The target was the Era-type G domain of the GTP-binding protein ERG from Antirrhinum majus.

Target sequence: KSLSVGIIGAPNAGKSALTNYIVGTKVSAVSRKTNTTTHEVLGVLTKRDTQICFFDTPGLMLKKSGIPYNDIKVRNESGWSSITLYDVLIVIFDVHRHLTRPDSRVVRLIERVGSVSSTSQKRVLCMNKVDLVTKKNDLVKVAKEFKDLPGYERHFMVSGLKGYGLKDLAQYLTEQAVK

Starting minibinder sequence: MSANERAVAYALEVLQGVDARTQLIALLVIVYNLGYLMQAAGQRDLLRRYRAVSREFNRLAREFRRTGRVDARAVRQLGRDARRLFERYLRYVN

Co-folded model of the target and the binder:
């Protein structure tokens, strides 16, 4: 049995730290932060006969770079066509940065992923880096900002660095993998 | 090994331990990175073989999006084909 988990977020949103914490091993192969990101397996969590595989979902904002002879359906910069393949999508963003230097492109990404039609895919929103937010009321405000967005089954407030909230996220993923 | 080569190698390892649906997604990783590698190598035979691998991946992905199901035998065969192509590439560049 296995579960595929796609992780969507900006390069500095904390995807590797979150994955490393959940998997318990360090993932050292994270690409440099550019618009030309690689598709890669971020890590695999193994529990008995079950494998939870974490995939980076790059390219949602990248310009195309062609394969010679251009079978562009696989290489389409619209990583959008590939996001429906995963069993679970985690959309992660840096909540501290959202509060201090907001970027409307992040909000638009969250909204667009939530609007994609899928009958079987589960989607969750991860508000990462809560350890950097000094005013707890700010976290309440962010939670209210996103609470009514369609397309997300659960919201998690987490810290990939400190581990806050990650036990709950890992439990959720395990429940999705075990029938 | 380059980042693209490492991504292919790790995803090929993952293929062995996961079900057919997850194998299809690991193959997405493999095909994406092989495309980059084959373009960089610029060798005609590698590109021809890559196009065959890519066509089959696209067929399987289309079928999965349409039906929600994966032909496990075809996915396993594609995994073997992708591995052979990667090994051929490695012999070429080394």
């Amino acid at each position: 049995k296995s579960l595929s988990v796609g992780i969507i977020g900006a390069p500095n949103a904390g995807k590797s730290a979150l994955t490393n914490y959940i998997v318990g091993t360090k993932v050292s192969a994270v690409s440099r932060k550019t618009n030309t990101t690689t598709h890669e397996v971020l890590g695999v969590l193994t529990k008995r006969d079950t494998q939870i595989c974490f995939f980076d979902t790059p390219g949602l904002m990248l310009k195309k770079s062609g394969i010679p002879y251009n079978d562009i359906k696989v290489r389409n910069e619209s990583g959008w066509s590939s996001i429906t393949l995963y069993d679970v999508l985690i959309v992660i963003f840096d909540v501290h940065r959202h509060l201090t230097r907001p970027d409307s492109r992040v909000v638009r990404l969250i909204e667009r992923v939530g609007s994609v039609s899928s009958t079987s895919q589960k989607r969750v929103l991860c508000m990462n880096k809560v350890d950097l937010v000094t005013k707890k009321n700010d976290l309440v405000k962010v939670a209210k900002e996103f609470k009514d967005l369609p397309g997300y089954e659960r919201h998690f407030m987490v810290s990939g660095l400190k581990g806050y909230g990650l036990k709950d996220l890992a439990q959720y993923l395990t429940e999705q993998a075990v029938k | 090994m380059s980042a693209n080569e490492r991504a292919v190698a790790y995803a090929l390892e993952v293929l062995q331990g996961v079900d057919a649906r997850t194998q299809l997604i690991a193959l997405l990783v493999i095909v994406y990175n092989l495309g980059y590698l084959m373009q960089a190598a610029g060798q005609r035979d590698l590109l021809r073989r890559y196009r065959a691998v890519s066509r089959e991946f696209n067929r399987l992905a289309r079928e999965f999006r349409r039906t929600g199901r994966v032909d496990a035998r075809a996915v396993r065969q594609l995994g073997r084909d992708a591995r052979r192509l990667f090994e051929r590439y490695l012999r070429y560049v080394n």

All structures and binding outcomes were computed predictions, and none was checked by experiment.

Round 1 made the change p.Ala26Phe in helix 2 of the binder, and the variant ranked better than the starting design. Alanine had only grazed target Phe55, whereas phenylalanine lay against target Val41, Cys53 and Phe55. The large nonpolar ring probably covered a hydrophobic patch that a methyl group could hardly reach. This variant became the parent sequence for further changes.

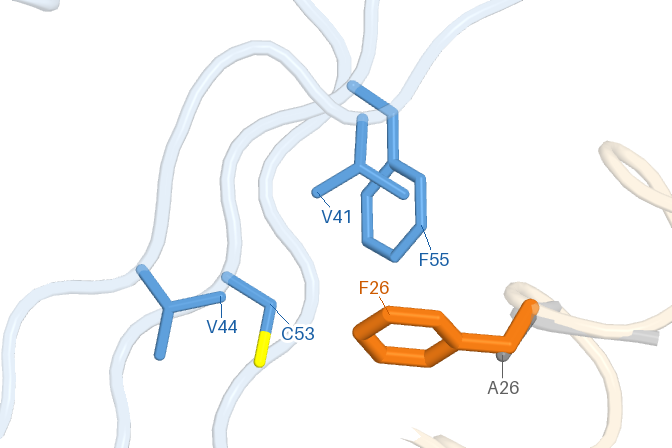
The change p.Ala26Phe, with the old side chain gray, the new one orange, and target Val41, Val44, Cys53 and Phe55 blue. Here and below, any dashes link polar atoms that lie close in one sampled model; the text counts only contacts that most of the models share.

Round 2 combined p.Asp19Asn + p.Leu28Asn and came out about level with the parent sequence, which was retained. In the binder's loop, Asn19 hydrogen-bonded to target Ser2 but lacked the backbone-mediated bonds of Asp19. In helix 2, Leu28 had rested against target His39, Ser78 and Ser82; Asn28 instead hydrogen-bonded to His39 and Arg75 and touched Leu85. The rearranged contacts brought no predicted advantage.

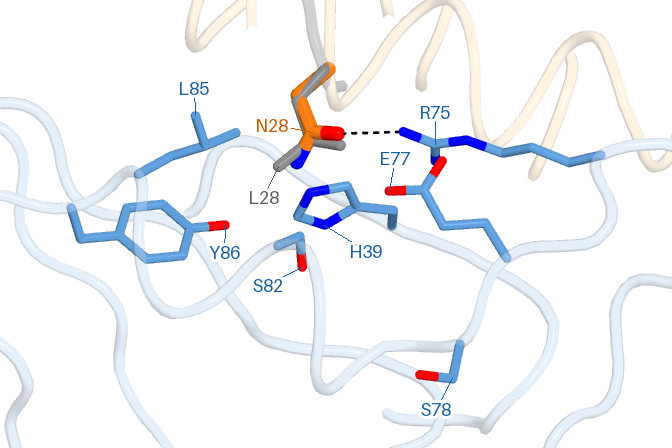
The change p.Leu28Asn among target His39, Arg75, Ser78, Ser82 and Leu85.

Round 3 tested p.Asp19Asn alone, and the ranking stayed about the same. This time Asn19 preserved a backbone hydrogen bond to target Ser2 and also reached the backbone of target Val178 and Lys179. A neutral amide can hydrogen-bond in place of a carboxylate, so the negative charge appeared dispensable. The parent sequence kept Asp19.

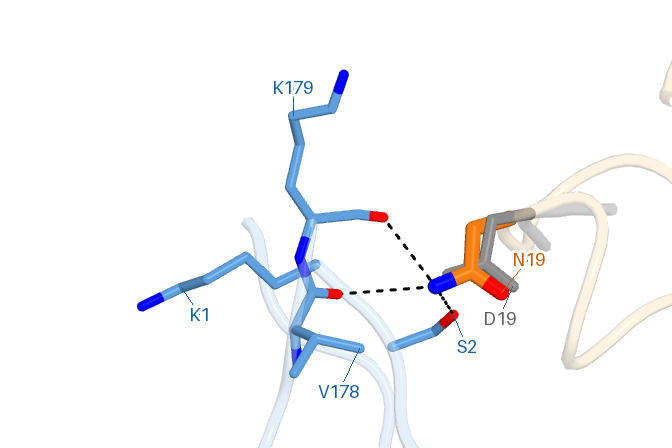
The change p.Asp19Asn beside target Lys1, Ser2, Val178 and Lys179.

In round 4, p.Asn4Asp came out behind in the prediction and was dropped. Asn4, in binder helix 1, had hydrogen-bonded to the backbone of target Thr37, while aspartate merely brushed target Asn35 and Thr38. Asparagine can donate a hydrogen bond and charged aspartate cannot, which may explain why amide and acid were not interchangeable here.

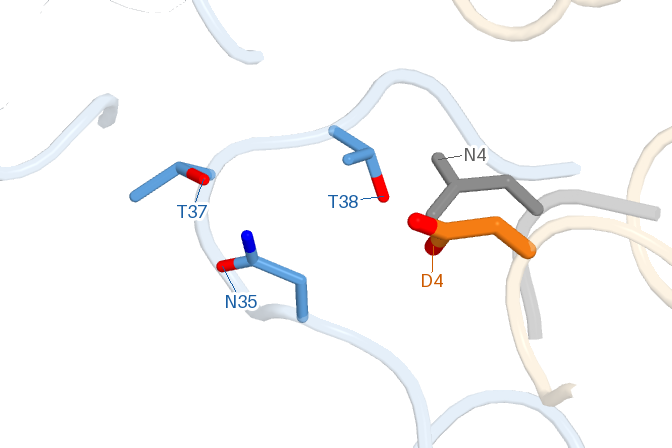
The change p.Asn4Asp near target Asn35, Thr37 and Thr38.

Round 5 took p.Leu28Asn by itself, and it ranked worse than the parent sequence. Asparagine hydrogen-bonded to target His39 and the backbone of Glu77 and touched Leu85, but gave up leucine's packing against target Ser78 and Ser82. The new bonds may not have repaid the cost of removing a polar group from water. The contacts did not explain why the same change had been tolerated alongside p.Asp19Asn. The binder kept Leu28.

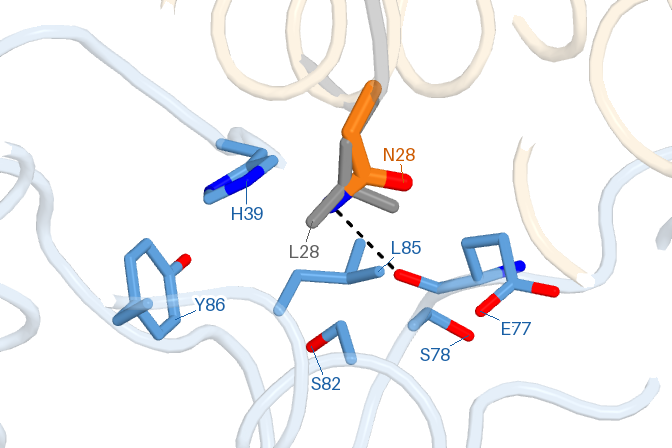
The change p.Leu28Asn with target His39, Glu77, Ser78, Ser82 and Leu85.

Round 6 introduced p.Ile25Trp in helix 2, a change expected to reduce affinity greatly. Like isoleucine, tryptophan met target Ser4, Phe55, Leu85 and Tyr86, and it added contact with Asp87 and a hydrogen bond to the Leu85 backbone. Elsewhere, however, binder Asn4 lost its bond to target Thr37, and binder Val18 and Asp19 lost contacts with target Ser2. The bulky indole probably disturbed the seating of the binder, despite its extra local contacts. It was discarded.

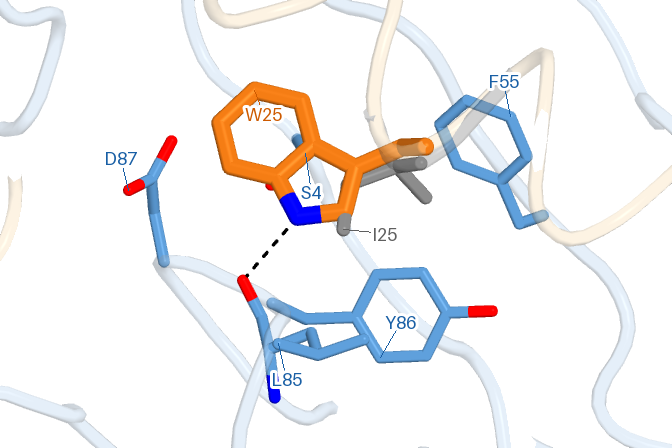
The change p.Ile25Trp among target Ser4, Phe55, Leu85, Tyr86 and Asp87.

Round 7 introduced p.Ile25Ala at the same position and came out ahead in the prediction. Alanine still touched target Phe55 and Tyr86 but no longer reached Ser4 or Leu85, and no contacts were gained elsewhere. Read together with the tryptophan result, this suggested that space was tight and that a small side chain let the helix settle more comfortably. Ala25 joined Phe26 in the parent sequence.

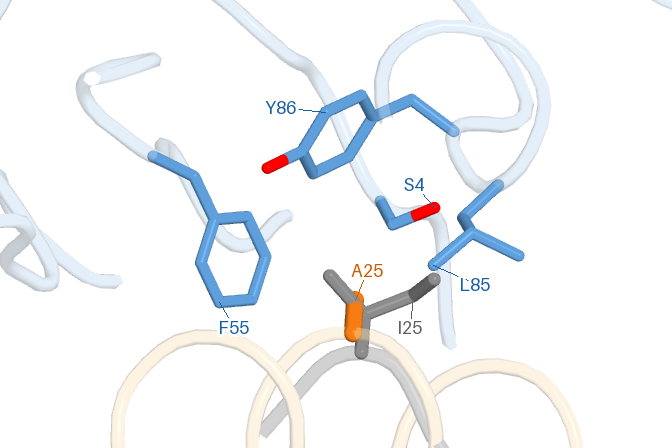
The change p.Ile25Ala among target Ser4, Phe55, Leu85 and Tyr86.

In round 8, p.Tyr36Arg made little difference to the ranking and was not adopted. The tyrosine, in binder helix 2, had lain against target Thr37 and Ile72. Arginine lost that packing and placed its positive charge near target Lys73. New contacts elsewhere, including a hydrogen bond from binder Tyr32 to target Asp71, may have offset these costs.

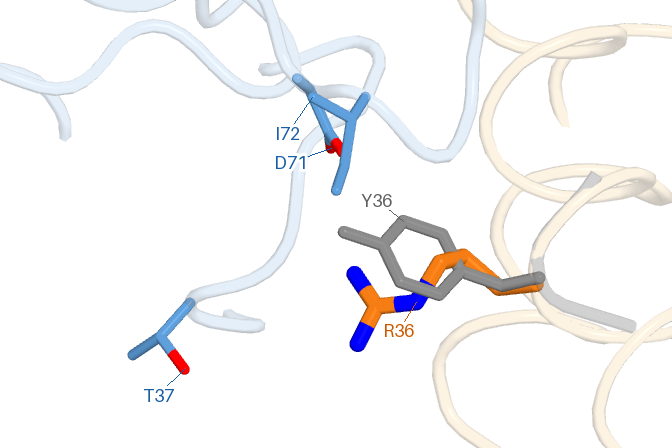
The change p.Tyr36Arg beside target Thr37, Asp71 and Ile72.

Round 9 paired p.Ala3Asn + p.Ser54Gly and ranked about even with the parent sequence. In binder helix 1, position 3 exchanged a glancing contact with target Thr38 for equally faint ones with Lys33, Thr34 and Asn35. In helix 3, position 54 went from skimming target Arg75 and Asn76 to skimming Val74. Although the binder shifted on the target, neither position was closely engaged, and neither change was kept.

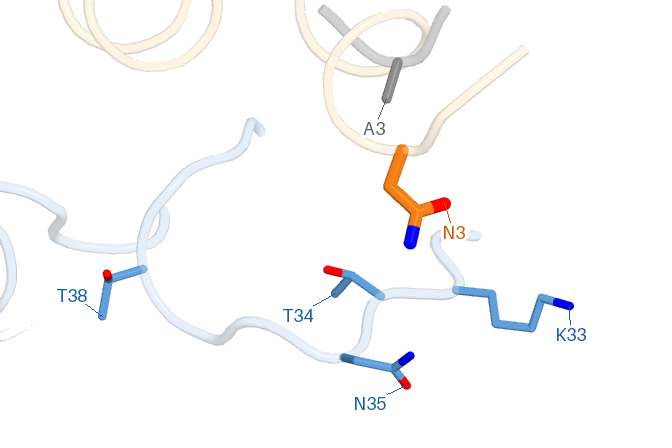
The change p.Ala3Asn near target Lys33, Thr34, Asn35 and Thr38.

Round 10 placed p.Tyr50Phe + p.Asn58Asp in helix 3, and the pair was expected to enhance affinity slightly. Binder Phe50 preserved tyrosine's contact with target Val74 and added one with Arg75. Binder Asn58 had touched target Asn76 and hydrogen-bonded to the Glu77 backbone; Asp58 formed a salt bridge with target Arg75, though it also sat near the negative charge of Glu77. That mix of attraction and repulsion may have limited the gain, but neither change could be credited separately. Both entered the parent sequence.

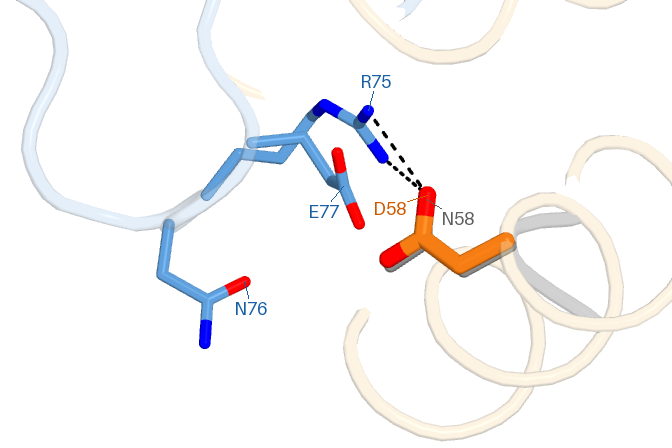
The change p.Asn58Asp beside target Arg75, Asn76 and Glu77.

With p.Ser54Ala in round 11, the prediction scarcely moved. In the updated parent sequence, Ser54 had hydrogen-bonded to target Arg75. Alanine, lacking the hydroxyl, lost that bond and touched target Tyr69 instead. The bond therefore seemed replaceable, although serine stayed in place.

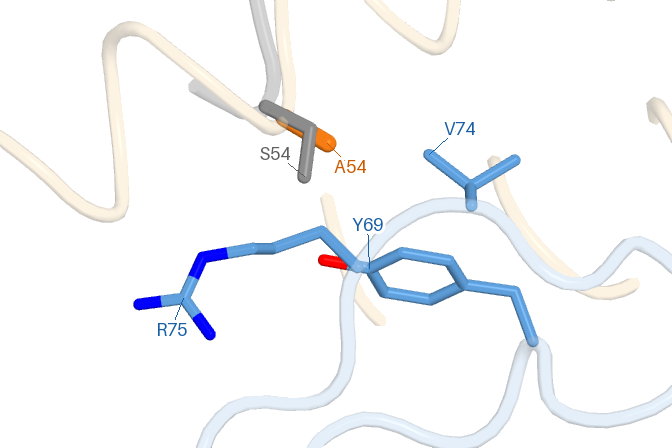
The change p.Ser54Ala with target Tyr69, Val74 and Arg75.

Round 12 tried p.Ser54Asp, which also left the ranking essentially unchanged and was set aside. Aspartate replaced serine's hydrogen bond with a salt bridge to target Arg75 and bonded to the backbone of target Asn76. Since binder Asp58 already paired with that arginine, another acid may have had little to add.

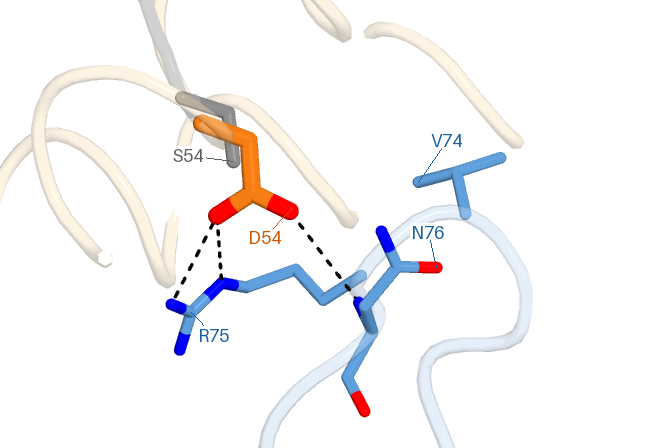
The change p.Ser54Asp with target Val74, Arg75 and Asn76.

In round 13, p.Tyr10Val + p.Thr22Ile roughly matched the parent sequence and was not carried forward. In binder helix 1, Val10 touched target Val30, whereas Tyr10 had touched Val41. In helix 2, Ile22 extended threonine's packing from target Ser2 and Cys53 to Leu3 and Ser4, but lost its hydrogen bond to Ser2. Binder Val18 and Asp19 also lost contacts with that serine, so broader packing may have balanced the losses.

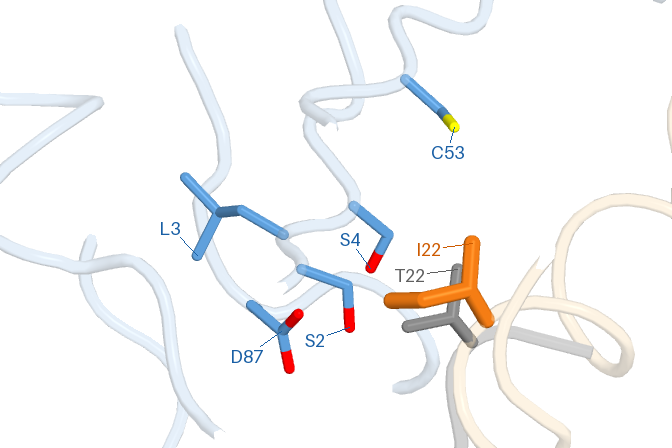
The change p.Thr22Ile among target Ser2, Leu3, Ser4, Cys53 and Asp87.

Round 14 made the change p.Phe50Ile, with no appreciable effect on the ranking. Isoleucine held on to target Val74 but lost the ring's contact with Arg75. An aromatic side chain thus appeared unnecessary for covering the valine. The parent sequence retained Phe50.

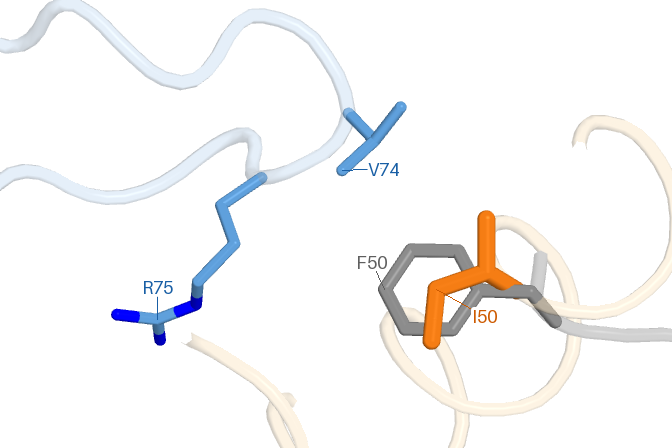
The change p.Phe50Ile beside target Val74 and Arg75.

Round 15 combined p.Asn33Tyr + p.Arg65Glu and came out far behind in the prediction. In binder helix 2, Tyr33 kept a hydrogen bond to the backbone of target His39, added bonds to Thr34, Thr36 and Thr38, and pressed against His39 and Glu40. In helix 3, Glu65 hydrogen-bonded to target Thr84 but lost arginine's packing there and its contacts with Ser81, including a bond to the backbone. Crowding by the ring or the charge reversal could have been responsible; the contacts did not settle which. Both changes were dropped.

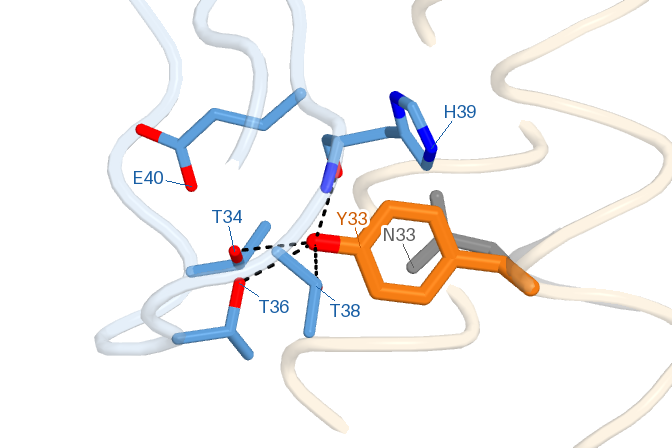
The change p.Asn33Tyr among target Thr34, Thr36, Thr38, His39 and Glu40.

The best design overall was the parent sequence established in round 10. It carried p.Ala26Phe + p.Ile25Ala + p.Tyr50Phe + p.Asn58Asp, ranked far better than the starting design, and had a confidently predicted interface.

Final sequence: MSANERAVAYALEVLQGVDARTQLAFLLVIVYNLGYLMQAAGQRDLLRRFRAVSREFDRLAREFRRTGRVDARAVRQLGRDARRLFERYLRYVN

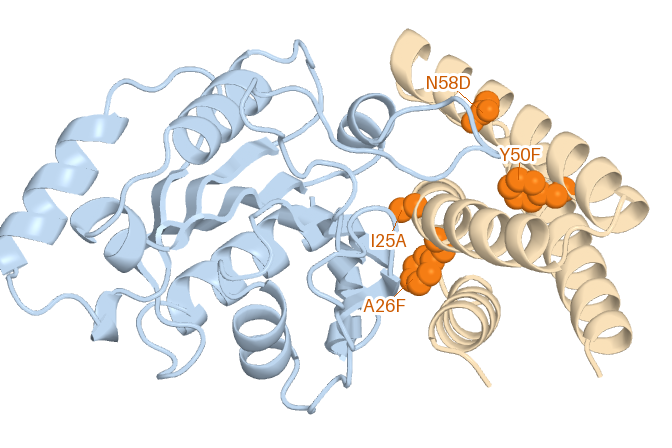
The whole final complex, with the target pale blue, the binder pale orange and the side chains that differ from the start as orange spheres.

The predictions favored a binder whose helix 2 fitted closely against the target's nonpolar surface. That meant a large hydrophobic ring at binder position 26, over target Val41, Cys53 and Phe55, beside a small residue at position 25, against target Phe55 and Tyr86. Leucine suited position 28, next to target His39, Ser82 and Leu85. Binder Val29 and Tyr32 continued the packing around target His39, and binder Leu24, Phe57 and Phe64 gathered around target Leu85, although these positions were never varied.

Polar contacts bordered this core in the model: binder Asp19 and Thr22 with target Ser2, binder Arg21 with target Asp87, and binder Asn33 and Arg65 with the backbones of target His39 and Ser81, respectively. At the target loop carrying Val74 and Arg75, the predictions slightly favored a nonpolar residue at binder position 50 together with aspartate at 58. Binder positions 19, 36 and 54 tolerated the alternatives tried. The changes to avoid were tryptophan at 25, aspartate at 4, asparagine at 28 on its own, and tyrosine at 33 combined with glutamate at 65. Matching each side chain to the available space appeared to matter more than accumulating hydrogen bonds.